Student: The target is a putative PTS system enzyme IIA component, enzyme I, from Gammaproteobacteria.

Target sequence: MNKSLITKETILLDFEADSKADAVHRICAHLFLLKKTQDPSGLYRDIIAREEVVSTFAGTHTAIPHTISDYVDEPVLVFARLKDDDFTWNGNDEDVRFIFLLSAPKKDDLKKLRQSQSYVFSSIAQLLGQPKVLDLWLTTEDKQVVLDSLLQAIETNRTITI

Starting nanobody, numbered sequentially along its chain: QVQLVETGGGLVQPGGSLRLSCTASGFNFGFYSLNWVRQAPGKGLEWLSGINGGFNNTYYADSVKGRFTISRDNAKNTLYLQMNSLQPDDTAVYFCARSGIFYFEEDLDYWGQGTQVTVSS

Predicted starting complex, target first:
Amino acid sequence: MNKSLITKETILLDFEADSKADAVHRICAHLFLLKKTQDPSGLYRDIIAREEVVSTFAGTHTAIPHTISDYVDEPVLVFARLKDDDFTWNGNDEDVRFIFLLSAPKKDDLKKLRQSQSYVFSSIAQLLGQPKVLDLWLTTEDKQVVLDSLLQAIETNRTITI
Amino acid sequence: QVQLVETGGGLVQPGGSLRLSCTASGFNFGFYSLNWVRQAPGKGLEWLSGINGGFNNTYYADSVKGRFTISRDNAKNTLYLQMNSLQPDDTAVYFCARSGIFYFEEDLDYWGQGTQVTVSS
Repeated sequence: MNKSLITKETILLDFEADSKADAVHRICAHLFLLKKTQDPSGLYRDIIAREEVVSTFAGTHTAIPHTISDYVDEPVLVFARLKDDDFTWNGNDEDVRFIFLLSAPKKDDLKKLRQSQSYVFSSIAQLLGQPKVLDLWLTTEDKQVVLDSLLQAIETNRTITI
Repeated sequence: QVQLVETGGGLVQPGGSLRLSCTASGFNFGFYSLNWVRQAPGKGLEWLSGINGGFNNTYYADSVKGRFTISRDNAKNTLYLQMNSLQPDDTAVYFCARSGIFYFEEDLDYWGQGTQVTVSS
């Protein structure tokens, strides 16, 4: 990657949203303010279109909305911790406390692009399996703590996946 | 490389049960989704079920929901399909196939050789 996939600017620790659609919309607007997308409405539509194929609720209080989109020039990952504990993704019993939104630009080789996303998703899955990490994500007020946990896992899995 | 090998097919009576296995090698099992697809005689491919690599979320086609159960054992690098209440129209070659971790029936890149399931009196 030419630039960092995730930074403190894309880590949101007091995130508020009323619904899945509202959450995705607000994160896309945030990415526009950070100049990560030139068309936040287009990015929103691409993410919702992907979500409608198969929901990205991942269990363990987590959703992972994602897309391959013309409306980002570089891969970007957002971590958002919901401020409230009653937010749900699909109206199921489990609240969602963490949203990982991933967008990557289209490339000629979709198979290779999807493989490059796999290590990001696998890193999130491994971290979600660690109760100490979940407690840390729920309670920290330091974005660097979240960033370090994600970057360490992602780099390790990038090496293994290849 | 990437290899997927199905086993457990055979002849079973209507109403019976069968468990298929798919042993995977050559890739990190938790970085991809694994899928079951079947092809009945003279028919096209039908996607049946998928399971995420690291998240254990499971997905089913309406035609098998409630009768078939997908699962995996990471220690053995093995994917399973438990098939209950089998009927003659479940007769097919059953394949396991790999996809991206949140990509399923339209993104299958590596396939096994298949195992025959025949449901007949």

Tutor: All the structures and outcomes we discuss are computational predictions, not measurements.

Student: For the first round, tag the binder's Phe31Ile variant as better, worse or a tie.

Tutor: Worse, by prediction. Phe31, in CDR1, rests against the target's Ser122, Asn157 and Ile160, and its backbone hydrogen-bonds to Ser118. With isoleucine there is no reliable pose to inspect. A shorter side chain that branches near the backbone may fit this patch poorly. The starting design remains our reference, the best so far, on which each new mutation is made.

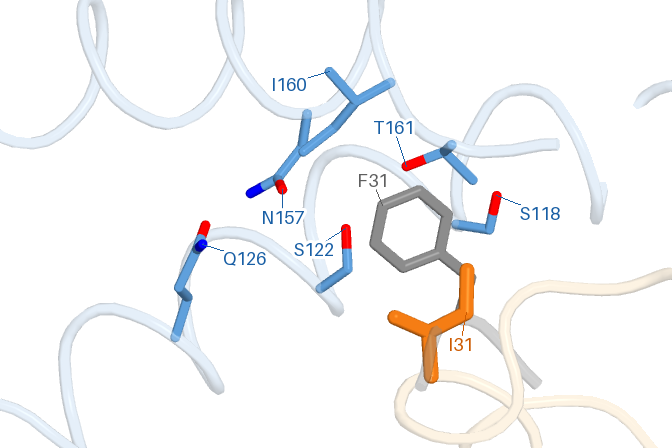
Phe31Ile, with the old side chain gray, the new one orange and target residues blue, including Ser122, Asn157 and Ile160. These views use one predicted model apiece and draw its polar contacts as dashes; the discussion ignores those that don't recur across predictions.

Student: Evaluate Asn28Ser, also in CDR1: better binder, worse binder or equivalent?

Tutor: A worse binder, as modelled. Asn28 only grazes the target's Ile160, and the serine variant cannot be placed with confidence. So slight a contact doesn't explain the loss.

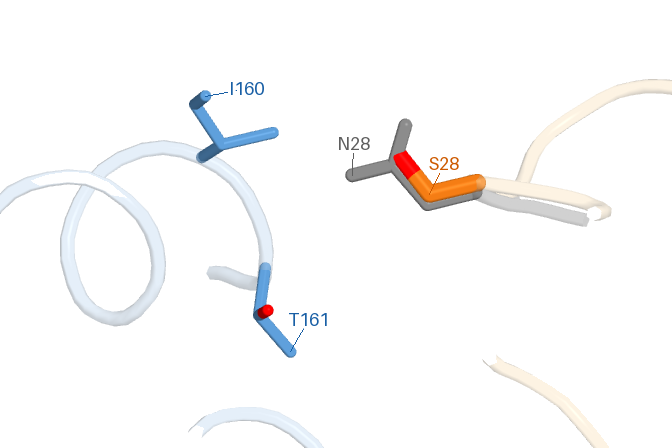
Asn28Ser, laid onto the earlier pose beside target Ile160 and Thr161.

Student: How does Phe55Met compare with the reference?

Tutor: It probably underperforms. Phe55, in CDR2, sits in a hydrophobic patch formed by the target's Ala58, Ile64, Phe121, Ile124 and Ala125. Methionine is also nonpolar, yet leaves the pose uncertain, which suggests that the patch favors a broad, rigid ring over a flexible chain.

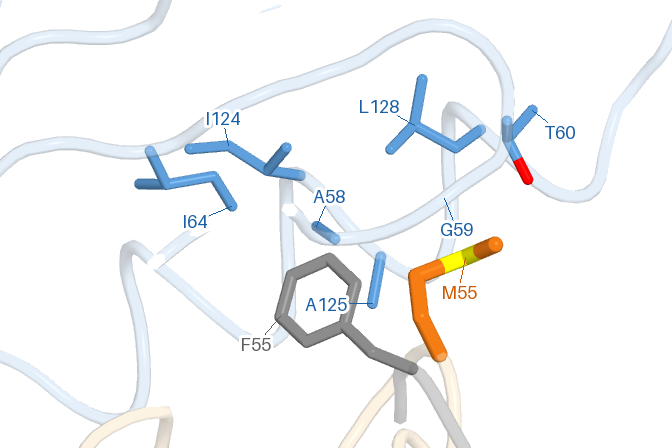
Phe55Met, superimposed on the earlier pose near target Ala58, Ile64, Ile124 and Ala125.

Student: Is binding lost with Tyr103Asp, in CDR3?

Tutor: Yes, predicted binding declines. Tyr103 lies against the target's Arg114 and hydrogen-bonds to its Gln117. Aspartate could in principle pair with arginine, but no dependable pose emerges. It may be too short to replace the ring's surface or reach Gln117.

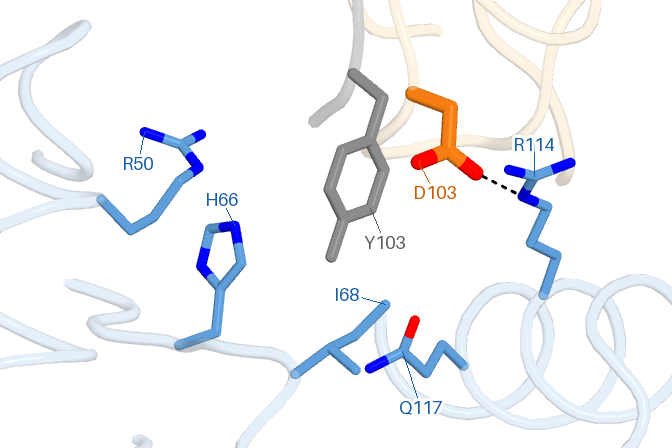
Tyr103Asp with target Arg50, His66, Arg114 and Gln117.

Student: Tell me whether Gly100Tyr and Ile101Gln together leave binding better or worse.

Tutor: Better, in the prediction, and this pair of CDR3 mutations becomes part of the reference. Gly100 hardly reached the target's Ser118, whereas tyrosine lies along a target helix, against Lys111, Arg114, Gln115 and Ser118. Gln101 keeps isoleucine's contact with target Phe121 and adds a hydrogen bond to Ser122, plus packing and a backbone hydrogen bond with Ser118.

Elsewhere, binder Tyr59 gains a hydrogen bond to the backbone of target Ser55, and binder Phe102 meets target Thr56. This round alone cannot divide the credit between the mutations.

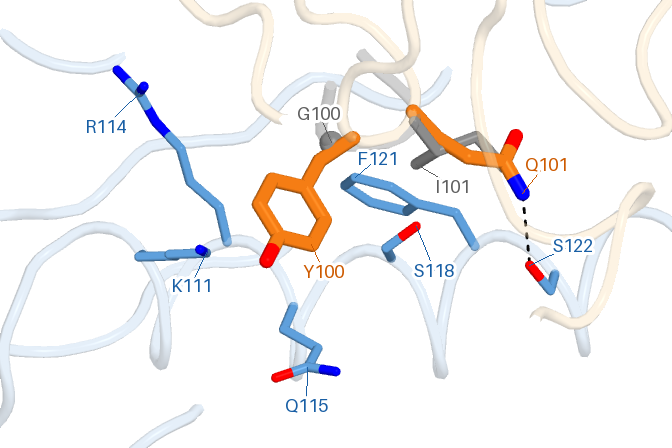
Gly100Tyr and Ile101Gln with target Lys111, Arg114, Gln115, Ser118, Phe121 and Ser122.

Student: Say what Tyr103His does to the interaction.

Tutor: Nothing notable; the modelled interaction holds. Histidine leans on target Arg114 as tyrosine does, although binder Tyr100 loses touch with target Ser118. Set beside the aspartate result, this suggests that a flat ring against the arginine is what counts. With no gain, the reference keeps Tyr103.

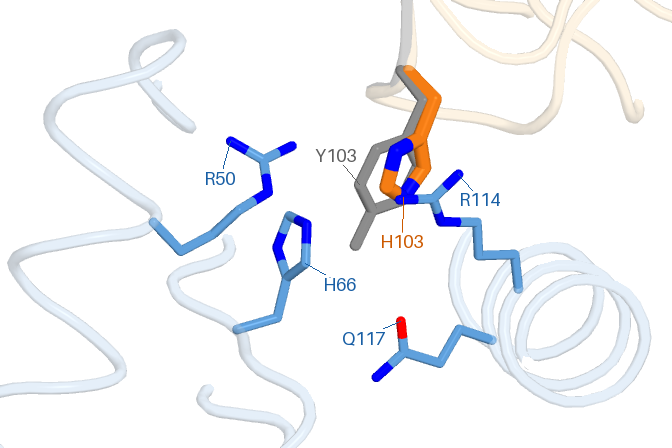
Tyr103His with target Arg50, His66, Arg114 and Gln117.

Student: Which tag fits Gly54Lys, in CDR2: better, worse or tie?

Tutor: Worse, as computed. Glycine just brushes the target's Ala125, while lysine makes fuller contact with it. The extra contact brings no benefit, perhaps because the position tolerates bulk or charge poorly.

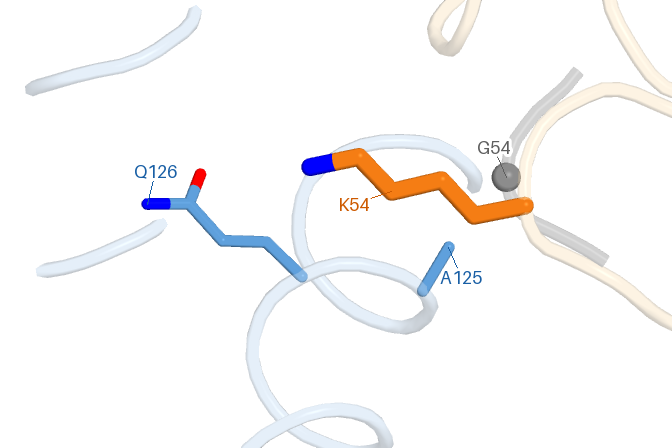
Gly54Lys beside target Ala125 and Gln126.

Student: And does Gly54Leu make a better, worse or equivalent binder?

Tutor: A worse one is predicted. Leucine reaches both Ala125 and Gln126 on the target, so again contact grows while the design suffers. Charge cannot account for both results. The loop may need a backbone shape that glycine adopts easily, though the contacts don't establish that. Gly54 stays.

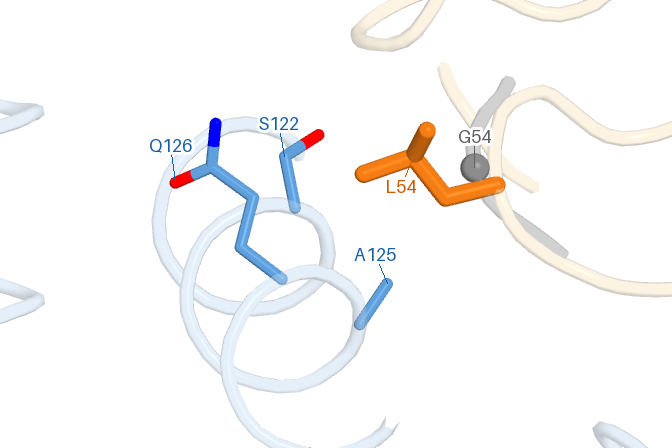
Gly54Leu beside target Ser122, Ala125 and Gln126.

Student: Evaluate how Tyr100Gly affects the binder.

Tutor: It probably underperforms the reference by a wide margin. Restoring glycine removes the ring that covered target Lys111, Arg114, Gln115 and Ser118, and the pose becomes unreliable. Because Gln101 is still present, this round isolates Tyr100 as an important part of the current design.

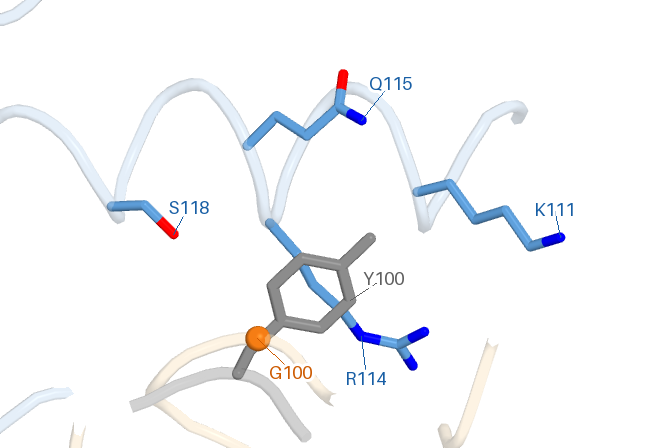
Tyr100Gly with target Lys111, Arg114, Gln115 and Ser118.

Student: Is binding lost with Phe104Leu?

Tutor: No, a gain is predicted, and Leu104 joins the reference. Both side chains at this CDR3 position contact Val54, in a target loop. Binder Tyr59 shifts its hydrogen bond from the backbone of target Ser55 to that of Phe57, and binder Tyr100 comes away from target Ser118. The smaller leucine may let the binder settle differently while still covering the valine.

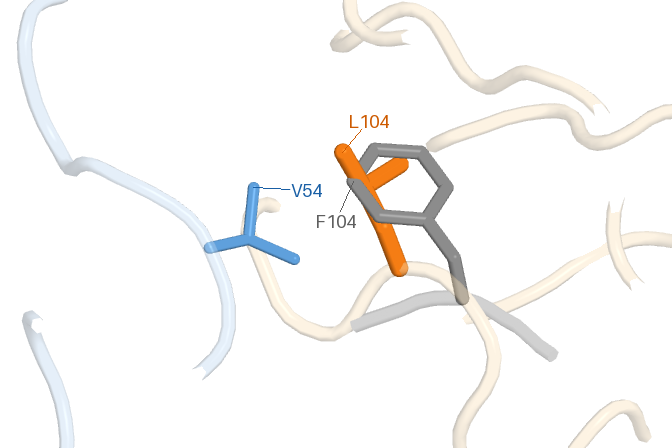
Phe104Leu next to target Val54.

Student: Does Glu105Arg leave the nanobody binding better or worse than the reference?

Tutor: Better, according to the prediction, so it is carried forward. In CDR3, Glu105 only skims the target's Val53 and Val54, whereas arginine lies against both. Further contacts appear: framework Trp47 meets target Val54, binder Phe102 forms a backbone hydrogen bond with target His66, and binder Tyr103 rests on target Gln117. Binder Phe55 loses target Ile124.

Although the charge reverses, the arginine's partners are nonpolar, so its longer hydrocarbon stretch may be what helps.

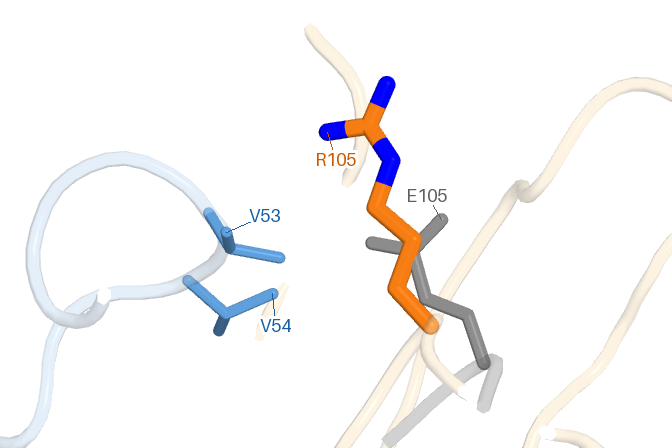
Glu105Arg next to target Val53 and Val54.

Student: What does Gln101Arg do to the interaction?

Tutor: It is expected to loosen it greatly. Gln101 fits against target Ser118 and Phe121 and hydrogen-bonds to Ser122. The arginine variant has no trustworthy pose. Its longer, charged side chain plausibly cannot be accommodated so close to the helix.

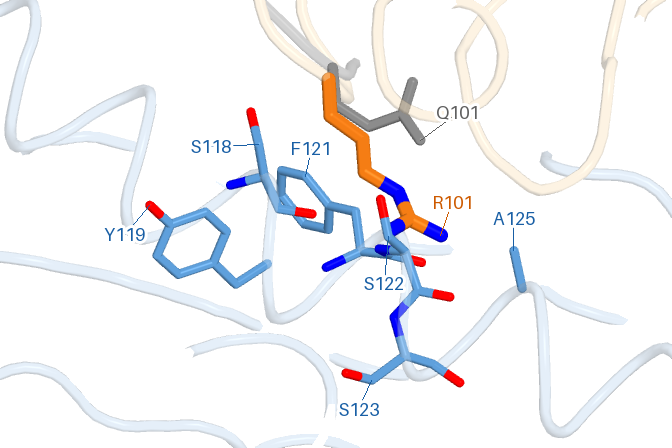
Gln101Arg, overlaid on the earlier pose near target Ser118, Phe121 and Ser122.

Student: Tag Leu104Thr: better, worse or tie.

Tutor: Far worse, by prediction. Threonine scarcely reaches the target's Val54, which leucine covered. Three other binder residues lose target contacts too: Trp47 with Val54, Asn57 with Phe57, and Arg105 with Val53. Position 104 seems to need nonpolar bulk, with leucine fitting better than phenylalanine and threonine being too small or polar.

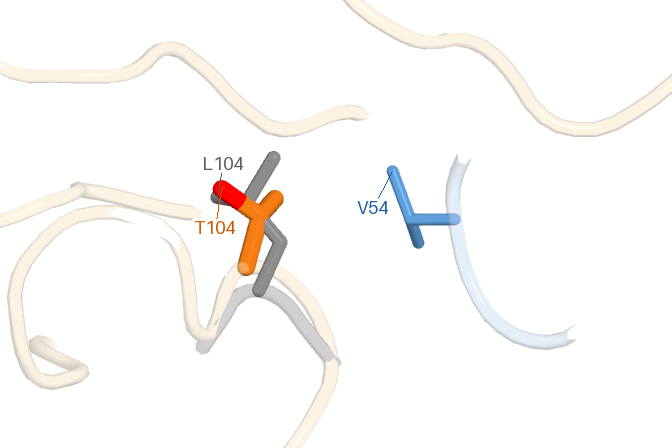
Leu104Thr next to target Val54.

Student: Evaluate Phe31Met: better binder, worse binder or equivalent?

Tutor: A better binder, as modelled, and the new reference. Methionine keeps the contact with target Ser122 but trades Asn157 and Ile160 for Tyr119 and Thr161. Its unbranched, flexible chain may follow this surface better than a stiff ring or the stubbier isoleucine, though isoleucine was tried in an earlier design.

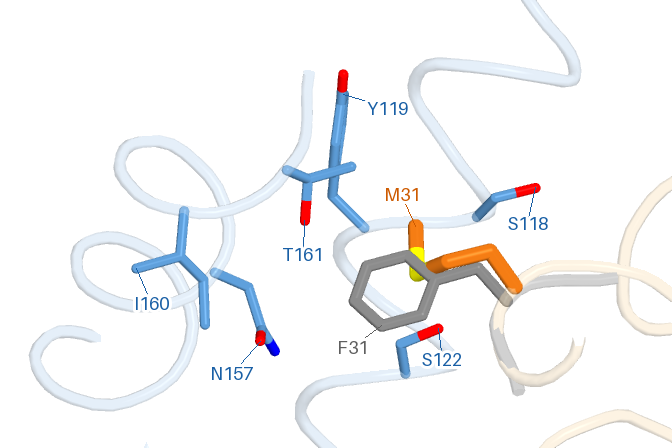
Phe31Met among target Tyr119, Ser122, Asn157, Ile160 and Thr161.

Student: How does Tyr100Thr fare against that reference?

Tutor: It probably falls far short. Tyrosine spans target Lys111, Arg114 and Gln115, while threonine makes only glancing contact with Gln115. Binder Tyr59 regains its hydrogen bond to target Ser55, but the binder's Trp47, Asn57 and Gln101 lose their packing against Val54, Phe57 and Ser118, respectively. As with glycine, a small residue apparently cannot replace a ring lying across those long target side chains.

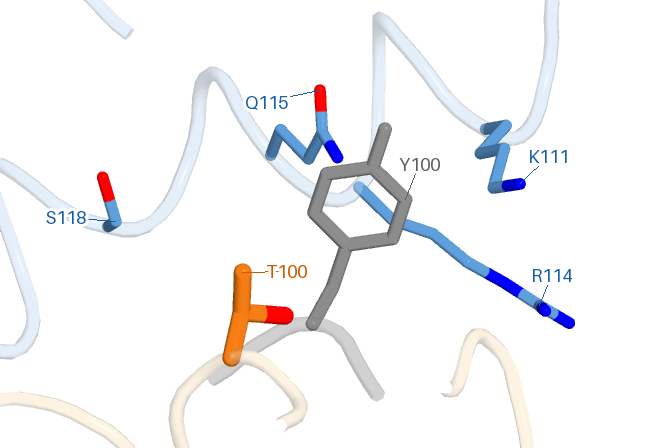
Tyr100Thr with target Lys111, Arg114, Gln115 and Ser118.

Student: Is binding lost with Gln101Val?

Tutor: Yes, computed binding declines sharply. Valine still touches target Phe121 and makes a backbone hydrogen bond to Ser118, but its side chain cannot hydrogen-bond to Ser122. Binder Phe102 loses its bond to target His66, and binder Trp47 and Asn57 lose contacts, despite gains at Tyr59 and Tyr100. Nonpolar contact alone seems insufficient here.

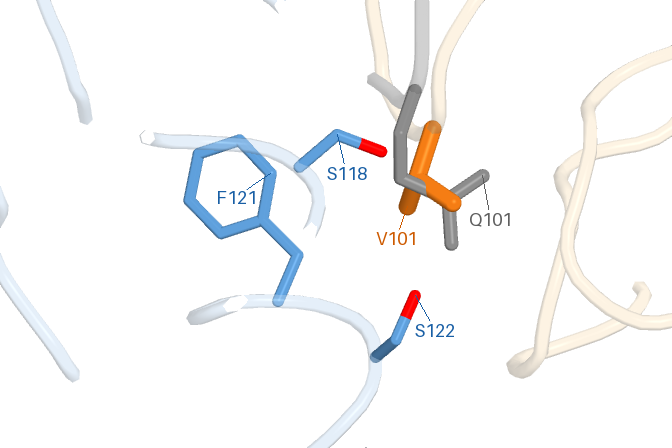
Gln101Val with target Ser118, Phe121 and Ser122.

Student: Tell me whether Gln101Asp leaves binding better or worse.

Tutor: Worse, in the prediction, so Gln101 stays. Aspartate makes a backbone hydrogen bond to target Ser118 but gives up glutamine's packing and its bond to Ser122. The binder's Met31, Tyr100 and Phe102 lose target Ser122, Arg114 and Thr56, respectively, while its Phe55 picks up Thr62. Taken with arginine and valine, this suggests that glutamine offers a suitable length together with a neutral, hydrogen-bonding tip.

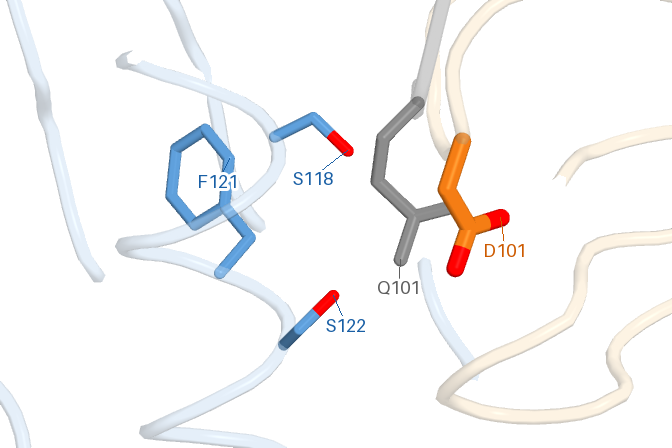
Gln101Asp with target Ser118, Phe121 and Ser122.

Student: Which design is best overall?

Tutor: The one carrying Phe31Met, Gly100Tyr, Ile101Gln, Phe104Leu and Glu105Arg. It is predicted to bind far better than the starting nanobody, and its interface is modelled with confidence.

Final sequence: QVQLVETGGGLVQPGGSLRLSCTASGFNFGMYSLNWVRQAPGKGLEWLSGINGGFNNTYYADSVKGRFTISRDNAKNTLYLQMNSLQPDDTAVYFCARSYQFYLREDLDYWGQGTQVTVSS

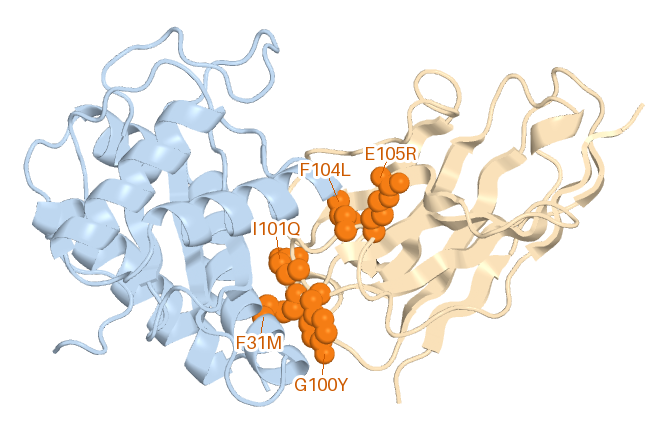
The whole final complex, with the target pale blue, the binder pale orange and the side chains that differ from the start as orange spheres.

Student: So what does this target want from a binder?

Tutor: Along the target's helical face from Lys111 to Ser122, the predictions favor a large ring at binder position 100, glutamine at 101 to reach Ser122, and tyrosine or histidine at 103 against Arg114. Flexible methionine suits position 31, beside target Tyr119 and Thr161. Binder Glu106 and Asp107 form salt bridges with Arg114, though neither was varied.

The target's hydrophobic patch around Ala58, Ile64 and Phe121 takes two binder rings, Phe55 and the untested Phe102. Over target Val53 and Val54, the predictions favor leucine at 104 and arginine at 105, supported by the binder's Trp47 and Tyr59.

They disfavor small residues at 100, threonine at 104, aspartate at 103, and arginine, valine or aspartate at 101. Outside CDR3, they favor keeping Asn28 and Gly54, and avoiding isoleucine at 31 and methionine at 55.